The target is a transcriptional repressor from Bacillales, or possibly one domain of it: MDDHIVSVTQQVKHLGKRLTIQRRAVLLLMLTTRKFYTAKDIYHALKNEMPNITLSTVYTSLRFFVKMGIFKEHVHHDSPNQFECVVTMDEIQLPEVI

The starting design is an 88-residue minibinder: RAAIRRALLEEFAAFARMMREEGPDYSPEEFARNVREFLREFREDAQEQGAPEEDLDAFFGNPDLLRQVFRQYAGEEMARLFLEVMRQ

Computed backbone of the complex, before any changes:
């Protein structure tokens, strides 16, 4: 579990970004569940252990990982968008390209 | 420059749509907290992706534009509440 966080943190460092506690929690949840989720689903899953987390922070965290290519957003016309993790634990590695 | 503004507007519109679906369940304090955290994080993410500070100042410093987008996607009541948050 911690090894996956270190790999993503290194990936974020090369992009000049920081992996916040909230973003780490979203990533870990999505890596372990391997299902499609709305931002609301993830928010409710994290609220018990992170009572100060907001839906907005969950949403921006999801979009952050979509832009990195780690998650995929499935757009729906009449319902909330769903998110999935499209990498596995073994696929999260830091590219050597600078 | 127009492409940067359009991308920012599209991301903000997506937030407004989310708040339309979820926001009626929020207290005024919860609504304000969500709006403030989104705006802070949205600006930070745009900065990290290389958006010029001038473009960010113009976008985030235009509450009437942001209110209009919010009104279009989330309705009049929530747009009014959004503007109150912006004016604090």
């Amino acid at each position: 579990m911690d090894d996956h966080i270190v790999s993503v943190t290194q990936q974020v460092k090369h992009l000049g970004k920081r992996l916040t506690i909230q973003r780490r929690a979203v990533l870990l949840l999505m890596l372990t569940t391997r299902k499609f989720y709305t931002a609301k689903d993830i928010y409710h899953a994290l609220k018990n252990e992170m009572p100060n987390i907001t839906l907005s922070t969950v949403y921006t965290s999801l979009r952050f990982f979509v832009k990195m290519g780690i998650f995929k957003e499935h757009v729906h016309h009449d319902s909330p968008n769903q998110f999935e993790c499209v990498v596995t634990m073994d696929e999260i590695q830091l590219p050597e390209v600078i | 420059r127009a492409a940067i503004r359009r991308a920012l507007l599209e991301e903000f519109a997506a937030f407004a749509r989310m708040m339309r679906e979820e926001g009626p369940d929020y207290s005024p304090e919860e609504f304000a907290r969500n709006v403030r955290e989104f705006l802070r994080e949205f600006r930070e993410d745009a900065q990290e992706q290389g958006a010029p500070e001038e473009d960010l100042d113009a976008f985030f410093g235009n509450p009437d534009l942001l209110r209009q987008v919010f009104r279009q996607y989330a309705g009049e009541e929530m747009a009014r509440l959004f503007l109150e948050v912006m004016r604090q």

The site centers on a helical stretch of the target carrying Leu55, Ser56, Thr57, Tyr59, Thr60 and Arg63, with Asn52 and Thr54 in the loop before it. The binder meets it with its first two helices. Every structure and binding outcome here comes from computation, not measurement.

## Candidate 1: Tyr26 to Arg

Q: Up, down or flat: how does Tyr26 to Arg affect predicted binding?

A: Flat. This binder loop tyrosine only grazes target Leu55, and arginine finds no lasting partner. Binder Glu22 also loses its salt bridge to target Lys40, at no evident cost. The starting design stays.

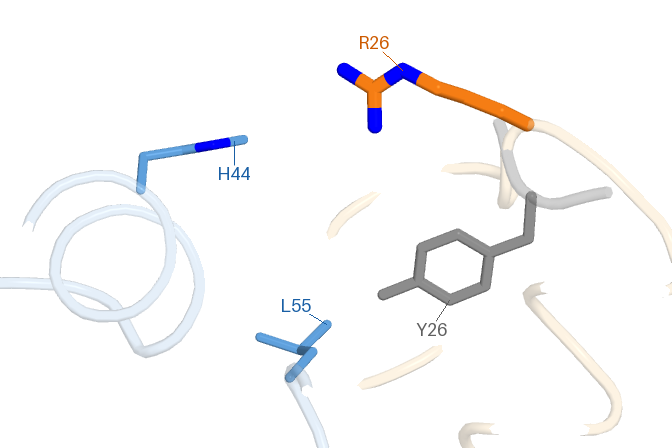
Tyr26 to Arg near target His44 and Leu55, with the old side chain gray, the new one orange and the target's residues blue. The close-ups each come from a single predicted structure, whose polar contacts are dashed; the text counts only contacts that most of the models share.

## Candidate 2: Glu37 to Tyr

Q: In what direction, if any, does Glu37 to Tyr move predicted binding?

A: Downward. From the binder's second helix, glutamate hydrogen-bonds to target Thr54 and Thr57. With tyrosine, the binder cannot be placed confidently, perhaps because the ring is too bulky beside these threonines. The substitution is dropped.

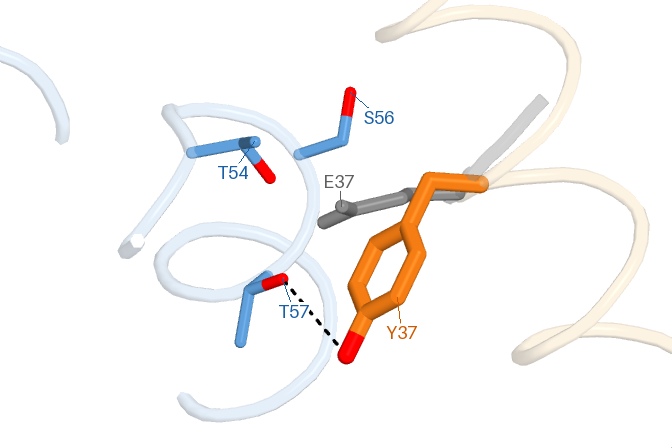
Glu37 to Tyr, with target Thr54, Ser56 and Thr57.

## Candidate 3: Arg33 to Glu

Q: Is Arg33 to Glu expected to make the binder stickier?

A: No, less sticky, and its position on the target becomes uncertain. Arginine, in the second helix, hydrogen-bonds to the backbone of target Asn52 and rests against Thr54. Glutamate is shorter and cannot donate a hydrogen bond to a backbone carbonyl, which may explain the loss. Arg33 stays.

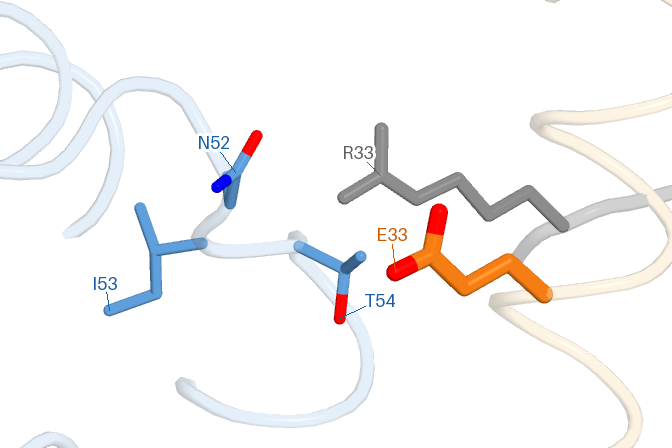
Arg33 to Glu, with target Asn52, Ile53 and Thr54.

## Candidate 4: Asn34 to Thr

Q: Is Asn34 to Thr harmful or helpful to the modelled complex?

A: Very harmful. This second-helix asparagine hydrogen-bonds to the backbone of target Leu55 and Ser56 and to the Ser56 side chain. Threonine yields no reliable binding arrangement. Its short, branched side chain probably cannot replace an amide that both donates and accepts hydrogen bonds. Asn34 stays.

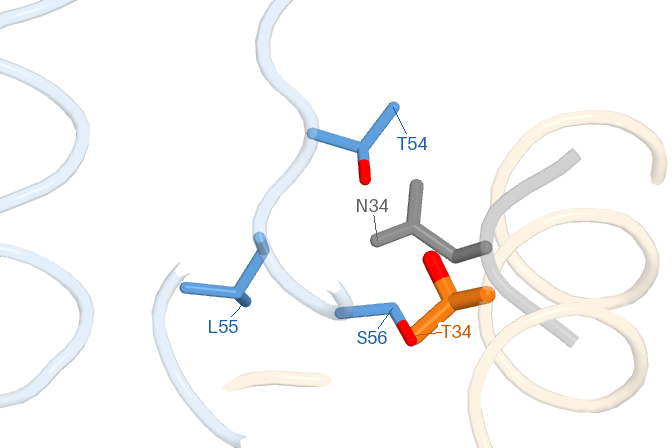
Asn34 to Thr, with target Thr54, Leu55 and Ser56.

## Candidate 5: Glu21 to Tyr

Q: Does Glu21 to Tyr outperform the best design so far in predicted binding?

A: Yes, it does. Glutamate, in the first helix, has no steady partner, whereas tyrosine lies against the target loop of Asp78, Ser79 and Pro80. Binder Arg17 gains hydrogen bonds to target Asn81 and the His76 backbone, and the backbone of binder Ala14 gains one to target Tyr59, although the Glu22 salt bridge goes. The ring plausibly extends the interface while removing a negative charge near Asp78. Tyr21 is carried forward.

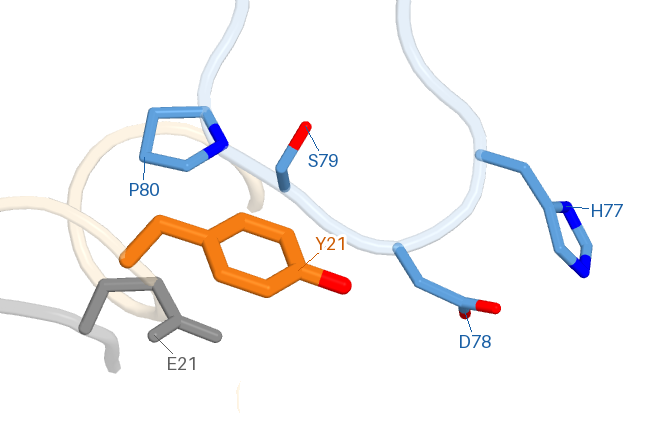
Glu21 to Tyr, with target His77, Asp78, Ser79 and Pro80.

## Candidate 6: Phe38 to Leu

Q: Were the binder to carry Phe38 to Leu, how would it fare against the best design so far?

A: Far worse, by prediction. Phenylalanine, in the second helix, sits against target Tyr59 and Thr60, while leucine touches Ser56 instead. Binder Phe42 picks up Thr60, but binder Arg17 and Arg33 lose their hydrogen bonds to target Asn81 and Asn52. A smaller hydrophobic side chain seems unable to fill the ring's place. Phe38 stays.

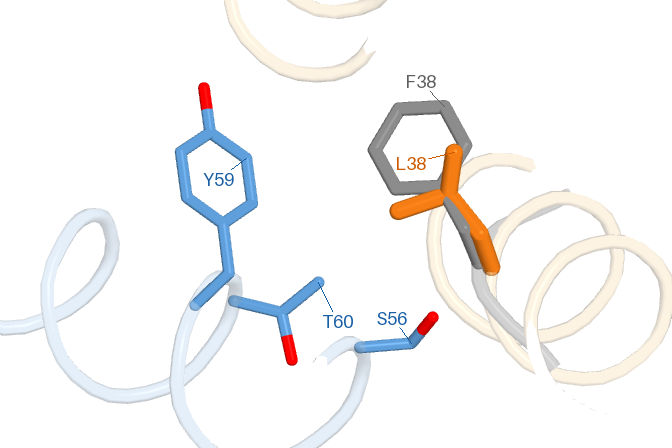
Phe38 to Leu, with target Ser56, Tyr59 and Thr60.

## Candidate 7: Ala14 to Ile

Q: Does Ala14 to Ile send predicted binding up, down or nowhere?

A: Sharply down. Here the backbone of the first helix comes close enough to hydrogen-bond with target Tyr59. With isoleucine, no dependable complex emerges, suggesting that a large, branched side chain blocks this approach. The substitution is dropped.

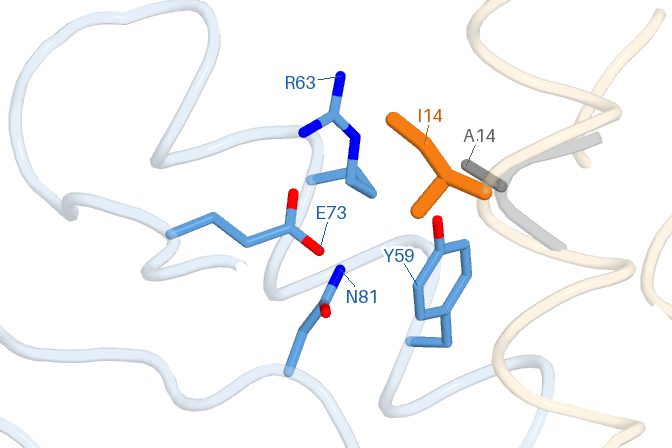
Ala14 to Ile, with target Tyr59, Arg63, Glu73 and Asn81.

## Candidate 8: Ala14 to Gly

Q: Which way, if any, does Ala14 to Gly move predicted binding?

A: Upward. Glycine keeps the backbone hydrogen bond to target Tyr59 and adds no contact, so the contacts alone do not explain the gain. Given the isoleucine result, space may be so tight that even a methyl group intrudes. Gly14 is carried forward, despite glycine's usual cost to a helix.

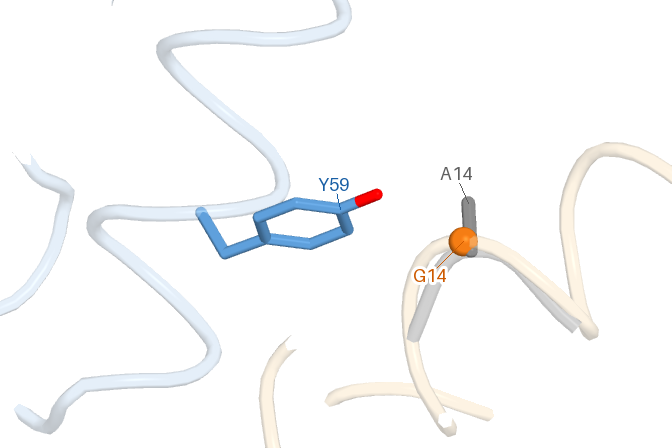
Ala14 to Gly, with target Tyr59.

## Candidate 9: Phe15 to Ile

Q: Does Phe15 to Ile make the binder stickier in the prediction?

A: No, much less sticky. This first-helix phenylalanine leans on target Tyr59 and hydrogen-bonds to it through its backbone. Isoleucine leaves the binder's placement unresolved. It is also hydrophobic, so the ring's size and flat shape probably matter. Phe15 stays.

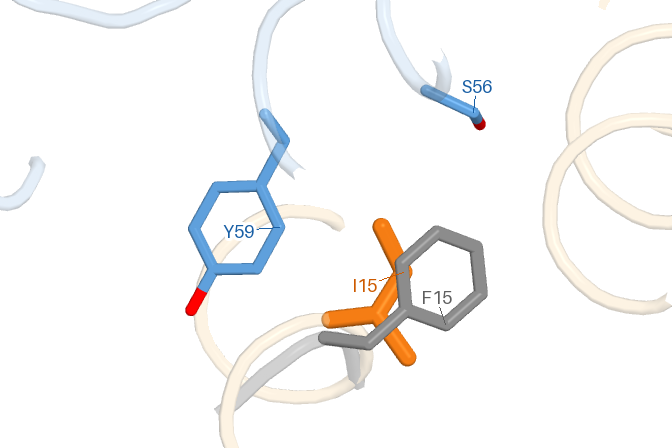
Phe15 to Ile, with target Ser56 and Tyr59.

## Candidate 10: Gln49 to Glu

Q: Does Gln49 to Glu harm or help the modelled complex?

A: It helps. Glutamine, late in the second helix, only brushes target Lys67. Glutamate has nearly the same shape but is negatively charged, and it forms a salt bridge with that lysine, the likely source of the gain. Elsewhere, binder Glu22 trades target Leu55 for Pro80 and a backbone hydrogen bond to Lys40, while binder Asp25 loses a salt bridge to Lys40. Glu49 is carried forward.

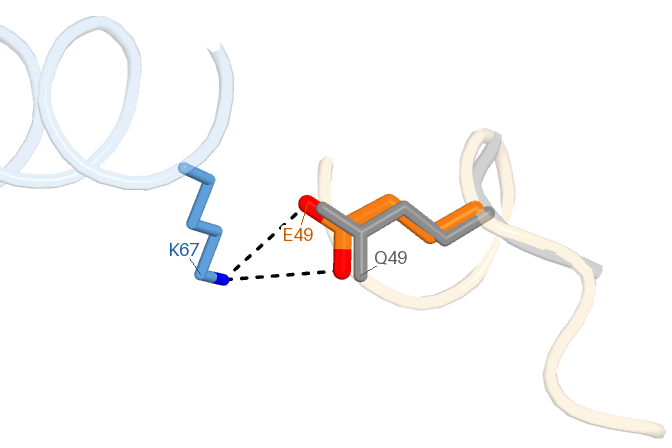
Gln49 to Glu, with target Lys67.

## Candidate 11: Glu49 to Met

Q: Is Glu49 to Met predicted to outperform the best design so far?

A: No, it underperforms. The salt bridge to target Lys67 disappears, and uncharged methionine holds no steady contact. Binder Glu22 and Asp25 return to their earlier contacts. Length alone apparently cannot replace the charge, so Glu49 stays.

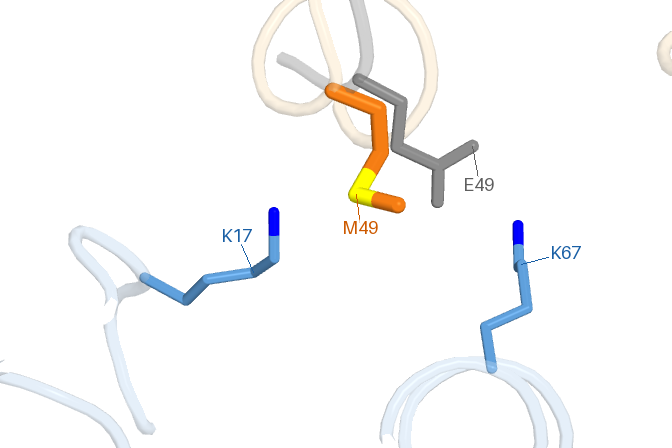
Glu49 to Met, with target Lys17 and Lys67.

## Candidate 12: Met18 to Ser

Q: With Met18 to Ser, how would the binder compare with the best design so far?

A: It is expected to do far worse. From the first helix, methionine spans target Leu55 and Tyr59, but serine reaches only Tyr59. New contacts from binder Tyr21 and Glu22 do not compensate. A small polar side chain probably leaves this hydrophobic patch underfilled. Met18 stays.

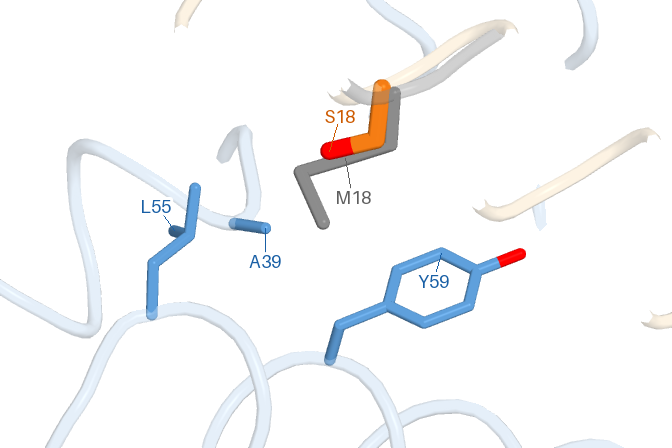
Met18 to Ser, with target Ala39, Leu55 and Tyr59.

## Candidate 13: Glu48 to Ala

Q: Up, down or flat: what does Glu48 to Ala do to computed binding?

A: Flat. In the best design so far, this second-helix glutamate touches target Arg18 without forming a salt bridge, and alanine keeps that contact. The charge therefore seems to add little. With nothing gained, Glu48 stays.

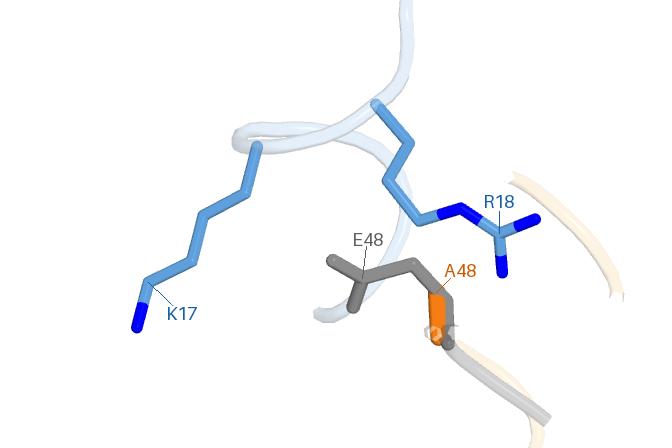
Glu48 to Ala, with target Lys17 and Arg18.

## Candidate 14: Glu22 to Tyr

Q: In what direction, if any, does Glu22 to Tyr shift expected binding?

A: Neither way; it stays about level. Both side chains, at the end of the first helix, lie against target Lys40 and Pro80. Tyrosine adds Leu55 but gives up the backbone hydrogen bond to Lys40, while binder Tyr26 and Glu48 lose touch with target Leu55 and Arg18. The gains and losses may cancel. Glu22 stays.

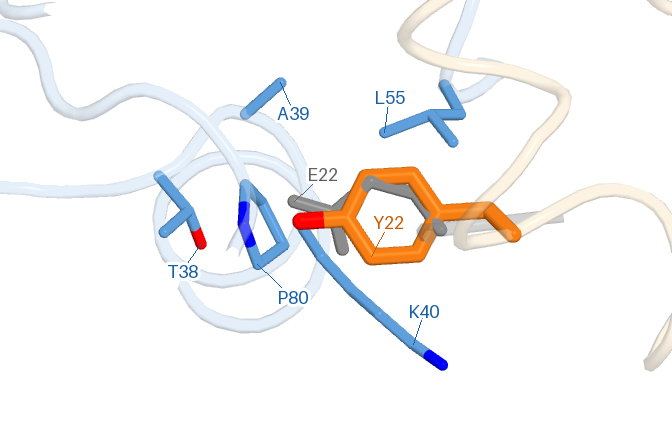
Glu22 to Tyr, with target Thr38, Ala39, Lys40, Leu55 and Pro80.

## Candidate 15: Glu49 to Leu

Q: Is the binder predicted to be stickier with Glu49 to Leu?

A: No, less sticky. Leucine gives up the salt bridge and only skims target Lys67 and Met68. A new bridge from binder Glu41 to target Arg23 does not make up the difference. As with glutamine and methionine, the missing negative charge is the likely reason. Glu49 stays.

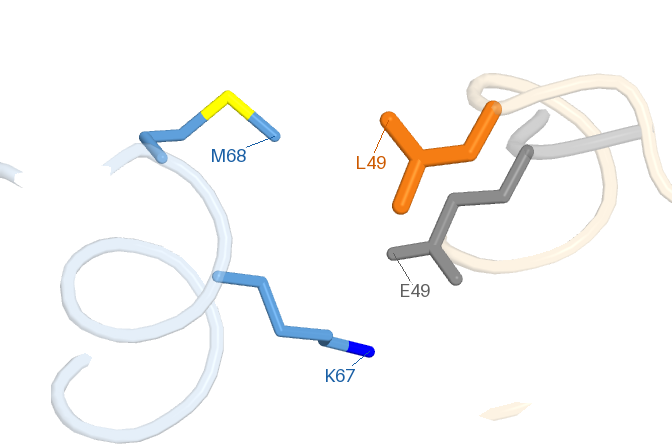
Glu49 to Leu, with target Lys67 and Met68.

## Candidate 16: Positions 15, 34, 38 and 49

Q: Together, are Phe15 to Ala, Asn34 to Tyr, Phe38 to Tyr and Glu49 to Tyr harmful or helpful to the modelled complex?

A: Very harmful, and no trustworthy binding arrangement is found. The original residues supply both rings against target Tyr59, the hydrogen bonds around Ser56 and the salt bridge to Lys67. Each position has proved sensitive alone, but to other replacements, so the loss cannot be assigned to any one substitution. None is kept.

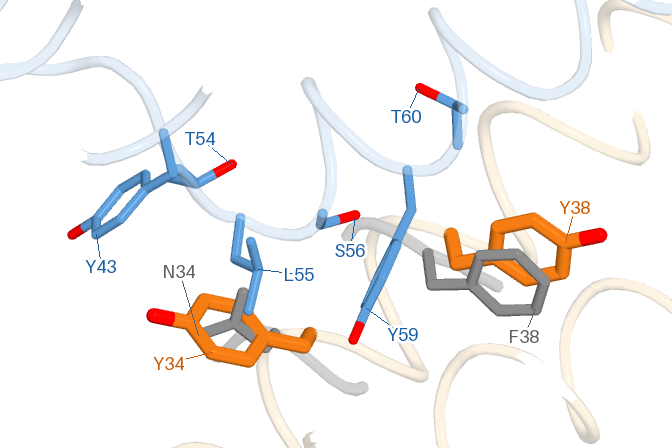
Asn34 to Tyr and Phe38 to Tyr, with target Tyr43, Thr54, Leu55, Ser56, Tyr59 and Thr60.

## Candidate 17: Positions 1, 37, 41 and 66

Q: Does a binder with Arg1 to Ser, Glu37 to Ala, Glu41 to Asp and Leu66 to Met outperform the best design so far?

A: Yes, it is predicted to. In the second helix, Asp41 keeps glutamate's hydrogen bonds to target Thr57 and Thr60 with a shorter side chain. Ala37 gives up the bonds to target Thr54 and Thr57, making only glancing contact. Binder positions 1, at the chain's start, and 66, in the fourth helix, have no steady target contact before or after.

The contacts do not explain the gain, and no single substitution can be credited. Still, the Glu37 hydrogen bonds look dispensable here, which fits bulk being tyrosine's problem at that position. All four substitutions are carried forward.

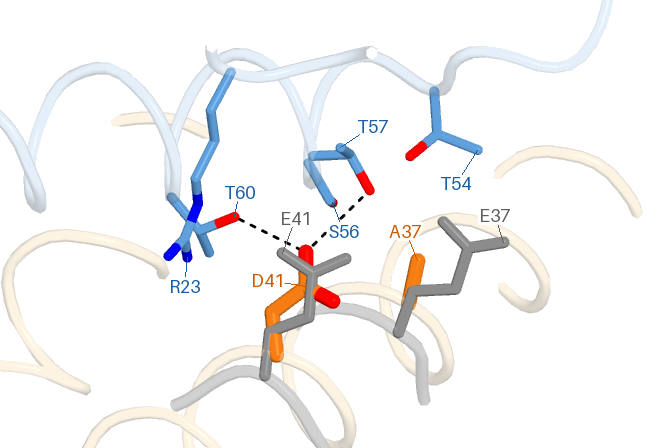
Glu41 to Asp and Glu37 to Ala, with target Arg23, Thr54, Ser56, Thr57 and Thr60.

## Candidate 18: Met18 to Phe

Q: Were the binder to carry Met18 to Phe, how would it fare against the best design so far?

A: Worse, by prediction. Phenylalanine keeps target Leu55 and Tyr59 and adds Ala39. However, binder Glu11 loses a salt bridge to target Lys67, and binder Glu22 exchanges hydrogen bonds to target Thr38 and the Lys40 backbone for a Lys40 salt bridge. The rigid ring may shift the helix, whereas flexible methionine fills the space that serine cannot. Met18 stays.

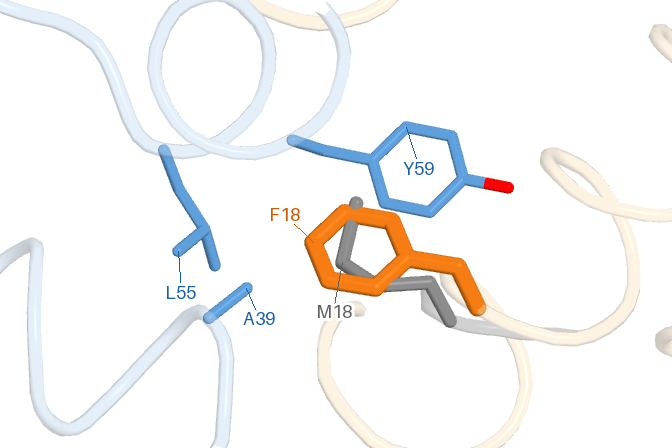
Met18 to Phe, with target Ala39, Leu55 and Tyr59.

## Candidate 19: Phe38 to Val

Q: With Phe38 to Val, is predicted binding up, down or flat?

A: Steeply down. Valine loses target Tyr59 and hardly reaches Ser56 and Thr60. Binder Phe15 now touches target Ser56, and binder Glu22 rearranges its contacts. As with leucine, the side chain seems too small to bridge Tyr59 and Thr60. Phe38 stays.

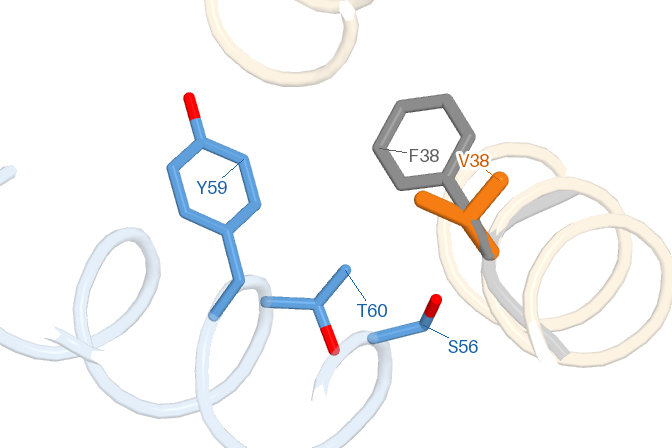
Phe38 to Val, with target Ser56, Tyr59 and Thr60.

## What this target wants

The best design overall is candidate 17, with a confidently modelled interface and far better predicted binding than the start: SAAIRRALLEEFAGFARMMRYEGPDYSPEEFARNVRAFLRDFREDAQEEGAPEEDLDAFFGNPDLMRQVFRQYAGEEMARLFLEVMRQ

It carries Arg1 to Ser, Ala14 to Gly, Glu21 to Tyr, Glu37 to Ala, Glu41 to Asp, Gln49 to Glu and Leu66 to Met.

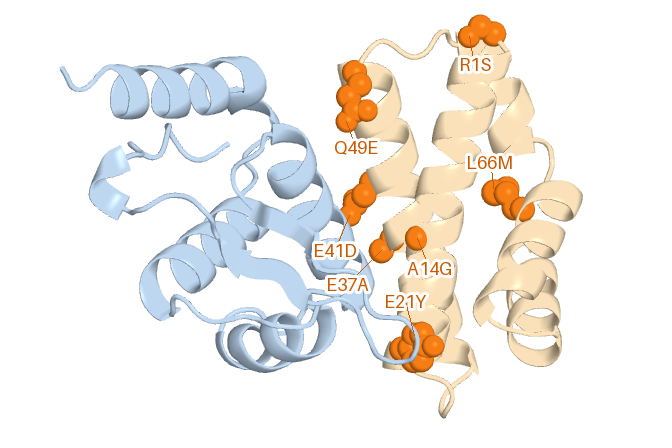
The whole final complex, with the target pale blue, the binder pale orange and the side chains that differ from the start as orange spheres.

The predictions favor a close fit around target Tyr59: binder phenylalanines at 15 and 38, a flexible methionine at 18 that also covers target Leu55, and glycine at 14. Beside this core, binder Tyr21 covers the target's Asp78 to Pro80 loop, which binder Arg17 also grips with hydrogen bonds.

On the second helix, they favor Asn34 at target Ser56 and Arg33 at the target Asn52 backbone. An acidic side chain at 41 bonds to target Thr57 and Thr60, and a negative charge at 49 pairs with target Lys67 and, in the final design, Arg18. Binder Glu11 and Asp45 also form salt bridges, though neither is tested by substitution. Binder positions 22, 26 and 48 tolerate the one replacement tried at each.

The predictions disfavor bulk at 14 or 37, aliphatic replacements for the rings at 15 and 38, a much smaller or more rigid side chain at 18, charge reversal at 33, loss of the amide at 34 and an uncharged residue at 49.